Q: The target is a PqqD family protein from Pseudomonadota, with this sequence: MLELSTVVKRSSQQVACNLNDEVALLHLDSALYFGLQGVGAQIWSGLEEPRSVADICNDIVRDFDVAPAECRTDVIKFLASLQEAGLIEAVV

The starting design is a 66-residue minibinder: SNLSALGQELEVSFKEEYKKRLGEEPTEEEYNYFMDFLKREDISKKEKEEKVKEIFKLIEEKAKAQ

Folding the sequences together gives this model.
Amino acid sequence: MLELSTVVKRSSQQVACNLNDEVALLHLDSALYFGLQGVGAQIWSGLEEPRSVADICNDIVRDFDVAPAECRTDVIKFLASLQEAGLIEAVV
Amino acid sequence: SNLSALGQELEVSFKEEYKKRLGEEPTEEEYNYFMDFLKREDISKKEKEEKVKEIFKLIEEKAKAQ
Repeated sequence: MLELSTVVKRSSQQVACNLNDEVALLHLDSALYFGLQGVGAQIWSGLEEPRSVADICNDIVRDFDVAPAECRTDVIKFLASLQEAGLIEAVV
Repeated sequence: SNLSALGQELEVSFKEEYKKRLGEEPTEEEYNYFMDFLKREDISKKEKEEKVKEIFKLIEEKAKAQ
């Protein structure tokens, strides 16, 4: 459902803070907690402003030296999980 | 790939994460106060984030003292 051209942004229905090397992410309505670390924490930190899936992938390919096709698949799955949890939104 | 582990950080409730770090759940009074604070519309998002940070810092301090 998320495509490379899709722009995503953080939902207003979450709060986040840095705890050591992790991002503690809490959804306000459900009280669900998400602990992000490593690449996930980096992706979240990069969403301080809205960004396209393609731009997110390009940053990860550069920073972690992974194959672009594998990167797109994994990043899209991760972002879809955040979207399903109400933590990010697509900007049409 | 190492990226696939990103989506496997399972969502858990705040109570479960609190218990994981401190060995016990928050009291119902503590939990209700915290959740009610986060749901208030007159409190800014930044204030809510600061409260979450304070709670997790206190949890970390208590965990270290044990």

A: Every structure and every effect on binding described here comes from computation, not from measurement.

Q: The first trial changes binder glutamate 60 to lysine. What happens?

A: Glu60, in helix 4, hydrogen bonds to target Asn20. With the charge reversed, the modelled interaction stays about the same, and the edit is not kept. Lys60 only grazes Asn20, while binder Lys48 gains contact with target Val15. The hydrogen bond may matter little, or its loss may be offset.

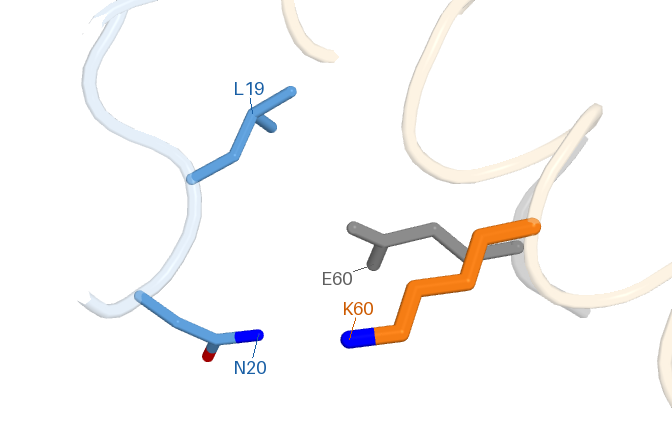
Binder glutamate 60 to lysine, with the old side chain in gray, the new one in orange, and target Leu19 and Asn20 in blue. Here and below, any dashes link polar atoms that lie close in one sampled model; the text follows the consensus of the predictions, so the two can differ.

Q: What about lysine 45 to leucine, in the same helix?

A: Lys45 rests against target Gln14 and hydrogen bonds to the backbone of Ser11 and Gln14. The modelled interaction gets weaker. The variant has no reliably predicted pose, but a leucine side chain cannot donate those hydrogen bonds, which may explain the loss.

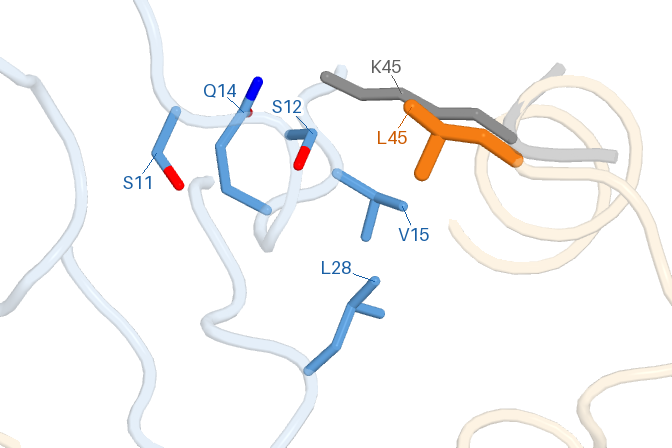
Binder lysine 45 to leucine, with target Ser11, Gln14 and Val15.

Q: And binder glutamate 49 to tryptophan?

A: Glu49 lies one turn further along, against target Val15. This edit weakens the modelled interaction. The new contacts are uncertain, though the large ring may be hard to fit against that target strand.

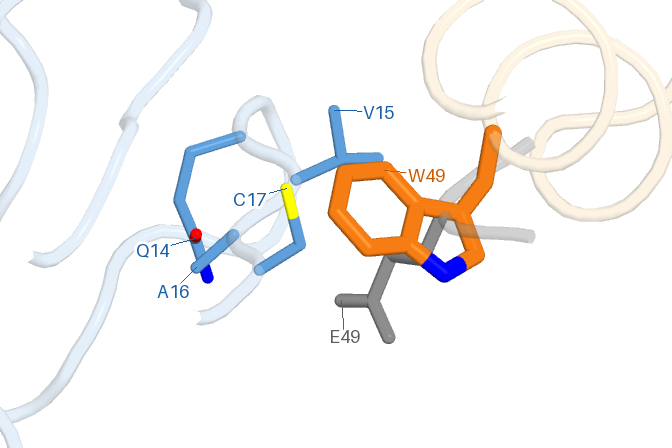
Binder glutamate 49 to tryptophan, with target Gln14, Val15, Ala16 and Cys17.

Q: How does binder lysine 48 to leucine fare?

A: Lys48, also in helix 4, only brushes target Val15. The modelled interaction comes out weaker, so the starting design remains the parent sequence. The variant cannot be placed with confidence, and so faint an original contact does not explain the result.

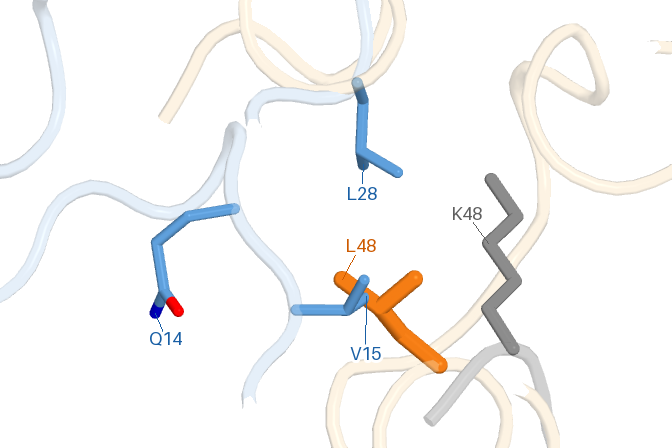
Binder lysine 48 to leucine, overlaid on the parent's pose, with target Gln14, Val15 and Leu28.

Q: What does binder glutamate 11 to alanine do?

A: Glu11, in the loop after helix 1, lies against target Leu32 and Phe34. The modelled interaction gets stronger, and Ala11 enters the parent sequence. It touches the same residues, so a small nonpolar group probably suits this hydrophobic patch better than a carboxylate.

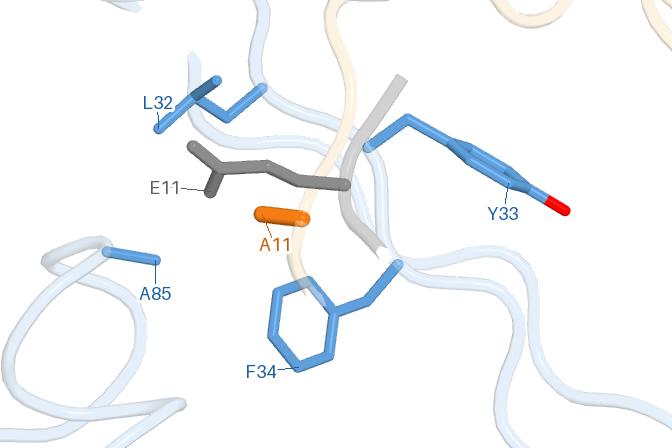
Binder glutamate 11 to alanine, with target Leu32, Tyr33 and Phe34.

Q: And binder leucine 6 to threonine?

A: Leu6, in helix 1, sits among target Val39, Ile43, Asp74, Val75 and Phe78. Threonine gives a weaker modelled interaction. It reaches only Val39, and binder Leu3 loses contact with target Ile60. A shorter, more polar side chain seems unable to fill this largely hydrophobic site.

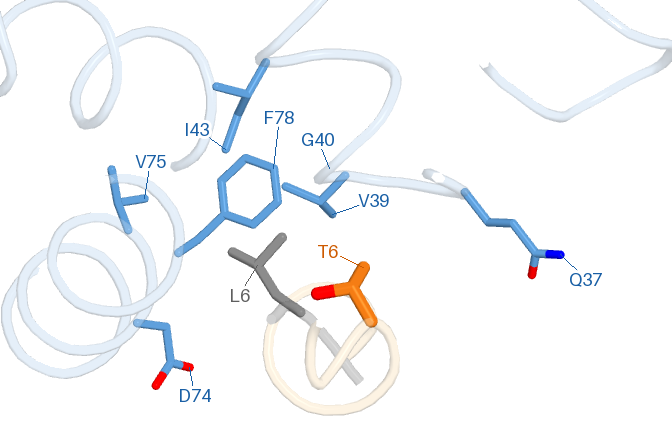
Binder leucine 6 to threonine, with target Val39, Ile43, Asp74, Val75 and Phe78.

Q: What about the nearby binder edit, leucine 3 to asparagine?

A: Leu3 touches target Val39, Ile60, Val66, Cys71 and Asp74. The modelled interaction is essentially unchanged, and the parent sequence keeps leucine. Asn3 makes no consistent target contact, so the contacts do not explain this tolerance. A residue can look well packed without being essential.

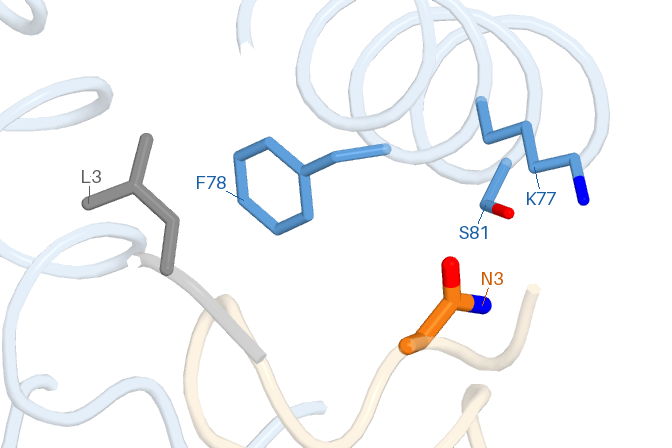
Binder leucine 3 to asparagine, with the old binder overlaid on the new pose beside target Lys77, Phe78 and Ser81.

Q: What comes of binder glutamate 17 to arginine?

A: Glu17, in helix 2, leans on target Tyr33. The modelled interaction weakens. Yet Arg17 keeps that contact and adds a salt bridge to target Glu22, while binder Glu49 gains a hydrogen bond to the backbone of target Ala16. These gains do not account for the outcome. Possibly arginine repels binder Arg21, a turn away and already paired with Glu22.

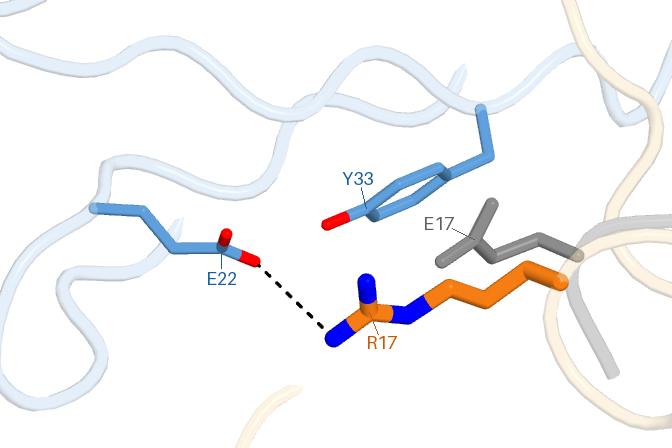
Binder glutamate 17 to arginine, with target Glu22 and Tyr33.

Q: The next trial pairs two binder edits, alanine 11 to leucine and arginine 21 to valine. What happens?

A: Ala11 touches target Leu32 and Phe34, while Arg21 forms a salt bridge with target Glu22 and a hydrogen bond to Tyr33. The modelled interaction gets much weaker, and no dependable pose emerges. Crowding at position 11 or loss of the arginine's polar bonds could be responsible, but this trial cannot separate them.

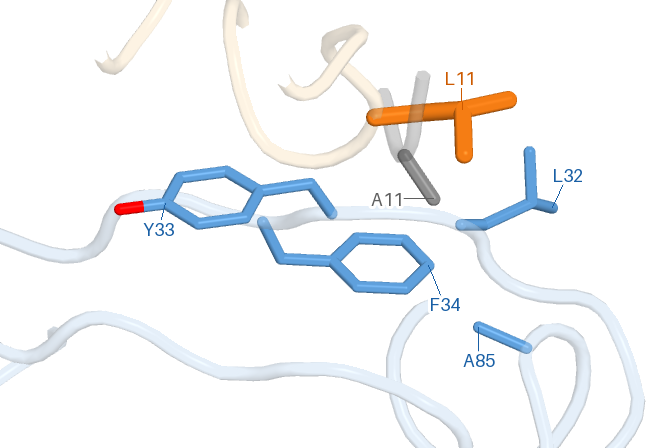
Binder alanine 11 to leucine, with target Leu32, Tyr33 and Phe34.

Q: And binder leucine 10 to glycine?

A: Leu10, in the loop, makes only glancing contact with target Phe34. Glycine strengthens the modelled interaction and is carried forward. Gly10 skims target Tyr33 and Phe34, binder Lys45 picks up target Val15, and binder Leu6 loses target Val75. The benefit may come from glycine's backbone freedom, which could let the loop settle more easily.

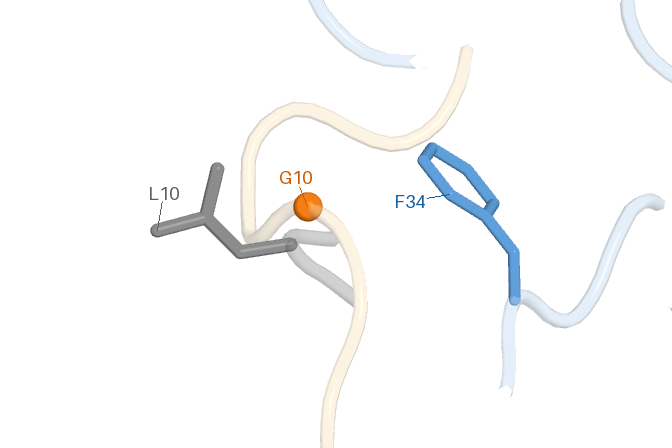
Binder leucine 10 to glycine, with target Phe34.

Q: How about its neighbour, glutamate 9 to leucine?

A: Glu9 has no lasting contact with the target. The modelled interaction becomes far weaker. Leu9 nevertheless meets target Phe34, Ser81 and Leu82, and binder Lys48 and Val52 replace Lys45 against target Val15. The added contacts leave the loss unexplained, though burying leucine might pull the loop into a less favorable arrangement.

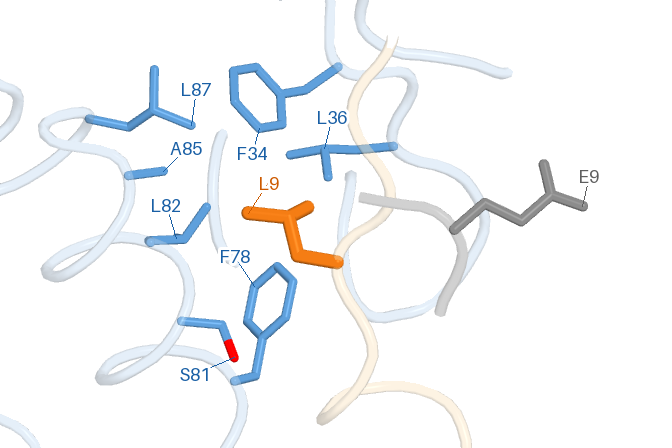
Binder glutamate 9 to leucine, with the old binder overlaid on the new pose beside target Phe34, Ser81 and Leu82.

Q: What if the binder takes glutamate 17 to aspartate together with lysine 45 to isoleucine?

A: Glu17 touches target Tyr33. Lys45 lies against target Gln14 and Val15 and hydrogen bonds to the Gln14 backbone. The result is a much weaker modelled interaction, with no trustworthy pose. Aspartate has less reach, and isoleucine, like leucine earlier, lacks lysine's amino group. Either or both could matter.

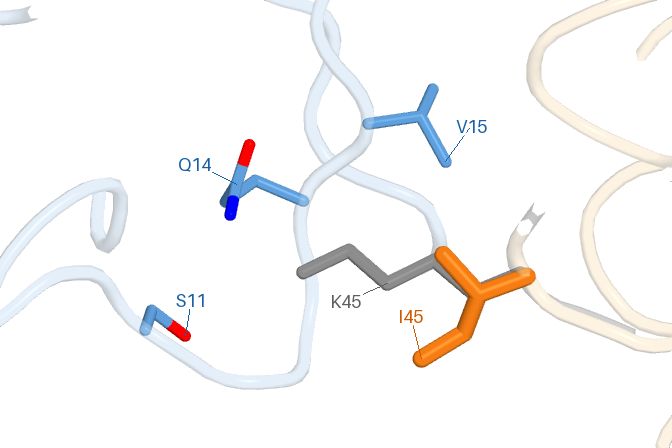
Binder lysine 45 to isoleucine, overlaid on the parent's pose, with target Ser11, Gln14 and Val15.

Q: What does binder glycine 10 to phenylalanine do?

A: Gly10 is just within reach of target Tyr33 and Phe34. The modelled interaction weakens sharply. Phe10 hardly engages either ring. Elsewhere, binder Leu6 regains target Val75, and binder Lys45 trades target Val15 for a hydrogen bond to the Ser11 backbone. The loop probably gives up flexibility and gets little packing in return.

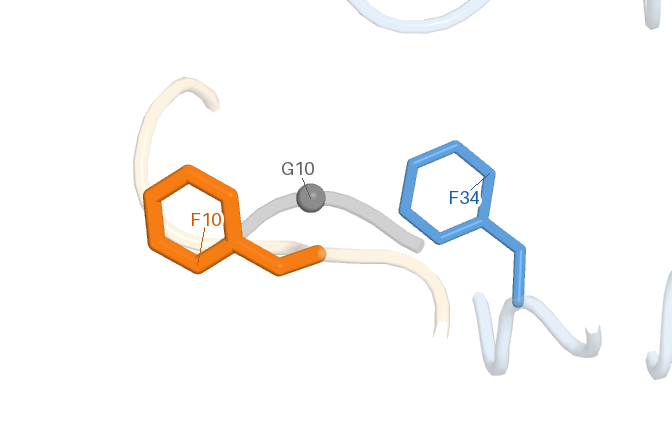
Binder glycine 10 to phenylalanine, with target Phe34.

Q: And binder glutamine 8 to glycine with leucine 58 to asparagine?

A: Neither Gln8, in the loop, nor Leu58, in helix 4, holds a steady contact with the target. The modelled interaction gets stronger, and both edits join the parent sequence. The new residues also lack steady contacts, but binder Ser4 gains a backbone hydrogen bond to target Asp74, and binder Leu6 recovers target Val75. A freer loop might seat helix 1 better, although neither edit can be credited alone.

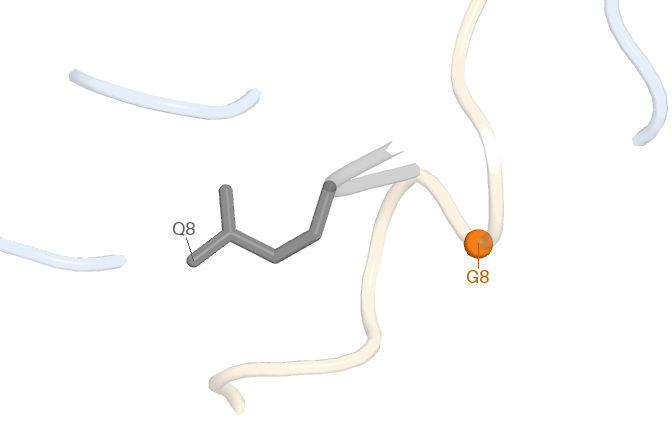
Binder glutamine 8 to glycine, with the old binder overlaid on the new pose and no target residue near enough to draw.

Q: What about binder phenylalanine 37 to valine?

A: Phe37, in helix 3, has no regular partner on the target. Valine makes the modelled interaction stronger and is kept. It has no such partner either, but binder Lys39 and Lys53 gain hydrogen bonds to the backbone of target Asp29 and Asn18, respectively. Binder Phe14 loses its backbone hydrogen bond with target Ala31, and binder Phe56 leaves target Leu19. The smaller side chain may act indirectly, by shifting how the binder's helices sit.

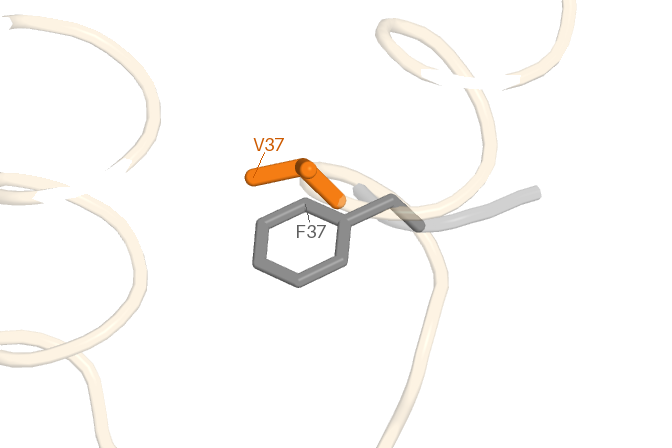
Binder phenylalanine 37 to valine, with no target residue near enough to draw.

Q: In this parent sequence, what does glycine 10 to leucine do?

A: Gly10 still only brushes target Tyr33 and Phe34. Restoring leucine weakens the modelled interaction. Leu10 grazes Tyr33, binder Leu3 loses target Ile60, and binder Lys53 loses its bond to target Asn18. This again suggests that the loop benefits from glycine here.

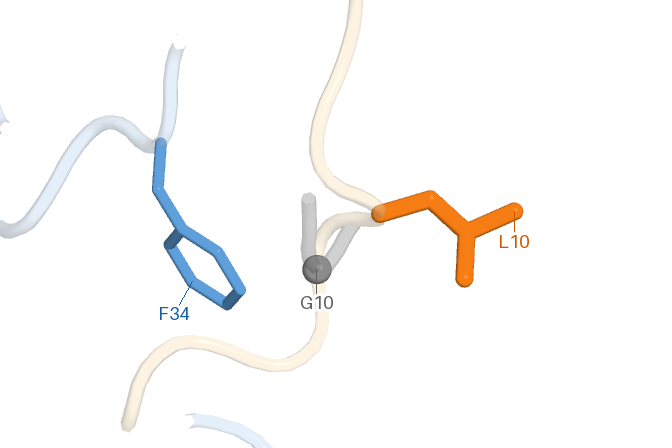
Binder glycine 10 to leucine, with target Phe34.

Q: And binder glutamate 17 to valine?

A: Glu17 still rests on target Tyr33. The modelled interaction gets weaker. Val17 keeps that contact, but the loop's contacts shift: binder Glu9 meets Tyr33, and Glu9 and Ala11 gain backbone hydrogen bonds with target Gly35 and Tyr33, respectively. Meanwhile, binder Ala11 loses target Leu32, and binder Leu6 loses target Val75. Glutamate may support helix 2 better, perhaps by pairing with binder Arg21.

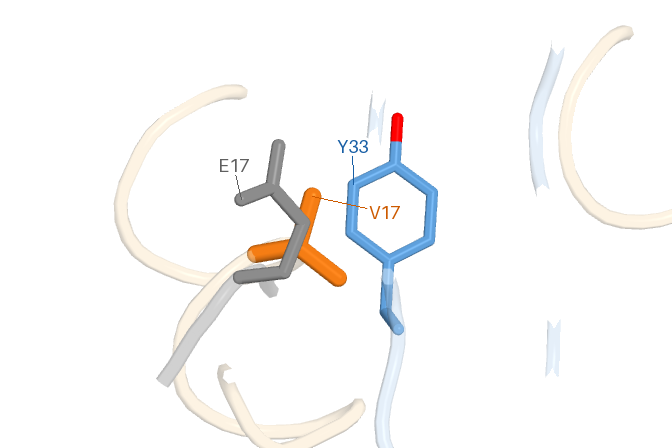
Binder glutamate 17 to valine, with target Tyr33.

Q: Which design is best overall?

A: It combines glutamine 8 to glycine, leucine 10 to glycine, glutamate 11 to alanine, phenylalanine 37 to valine and leucine 58 to asparagine. Its modelled interaction is much stronger than the starting design's, and its interface is predicted with confidence.

Its sequence is: SNLSALGGEGAVSFKEEYKKRLGEEPTEEEYNYFMDVLKREDISKKEKEEKVKEIFKNIEEKAKAQ

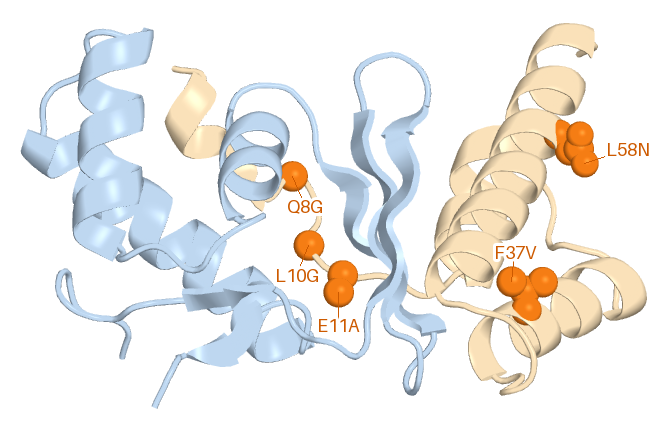
The final complex, with the target in pale blue, the binder in pale orange, and side chains that differ from the start as orange spheres.

Q: So what does this target want from a binder?

A: The predictions favor a hydrophobic side chain like leucine at binder position 6, against target Val39, Val75 and Phe78, and a small nonpolar one at 11, beside target Leu32. They favor glycine at 10, glutamate at 17 against target Tyr33, and lysine at 45, bonding to the backbone of target Gln14. Away from the interface, they favor binder Val37 and, as a pair, Gly8 and Asn58.

The modelled interface also includes binder Val12 pairing its backbone with target Tyr33, binder Arg21 bridging to target Glu22, and binder Phe34, Leu38 and Val52 covering target Leu26, though no trial tests these alone. Binder positions 3 and 60 tolerate the one edit tried at each.

The predictions disfavor threonine at binder position 6, leucine at 9, bulky side chains at 10, arginine or valine at 17, and the hydrophobic replacements tried for the charged residues at 45, 48 and 49.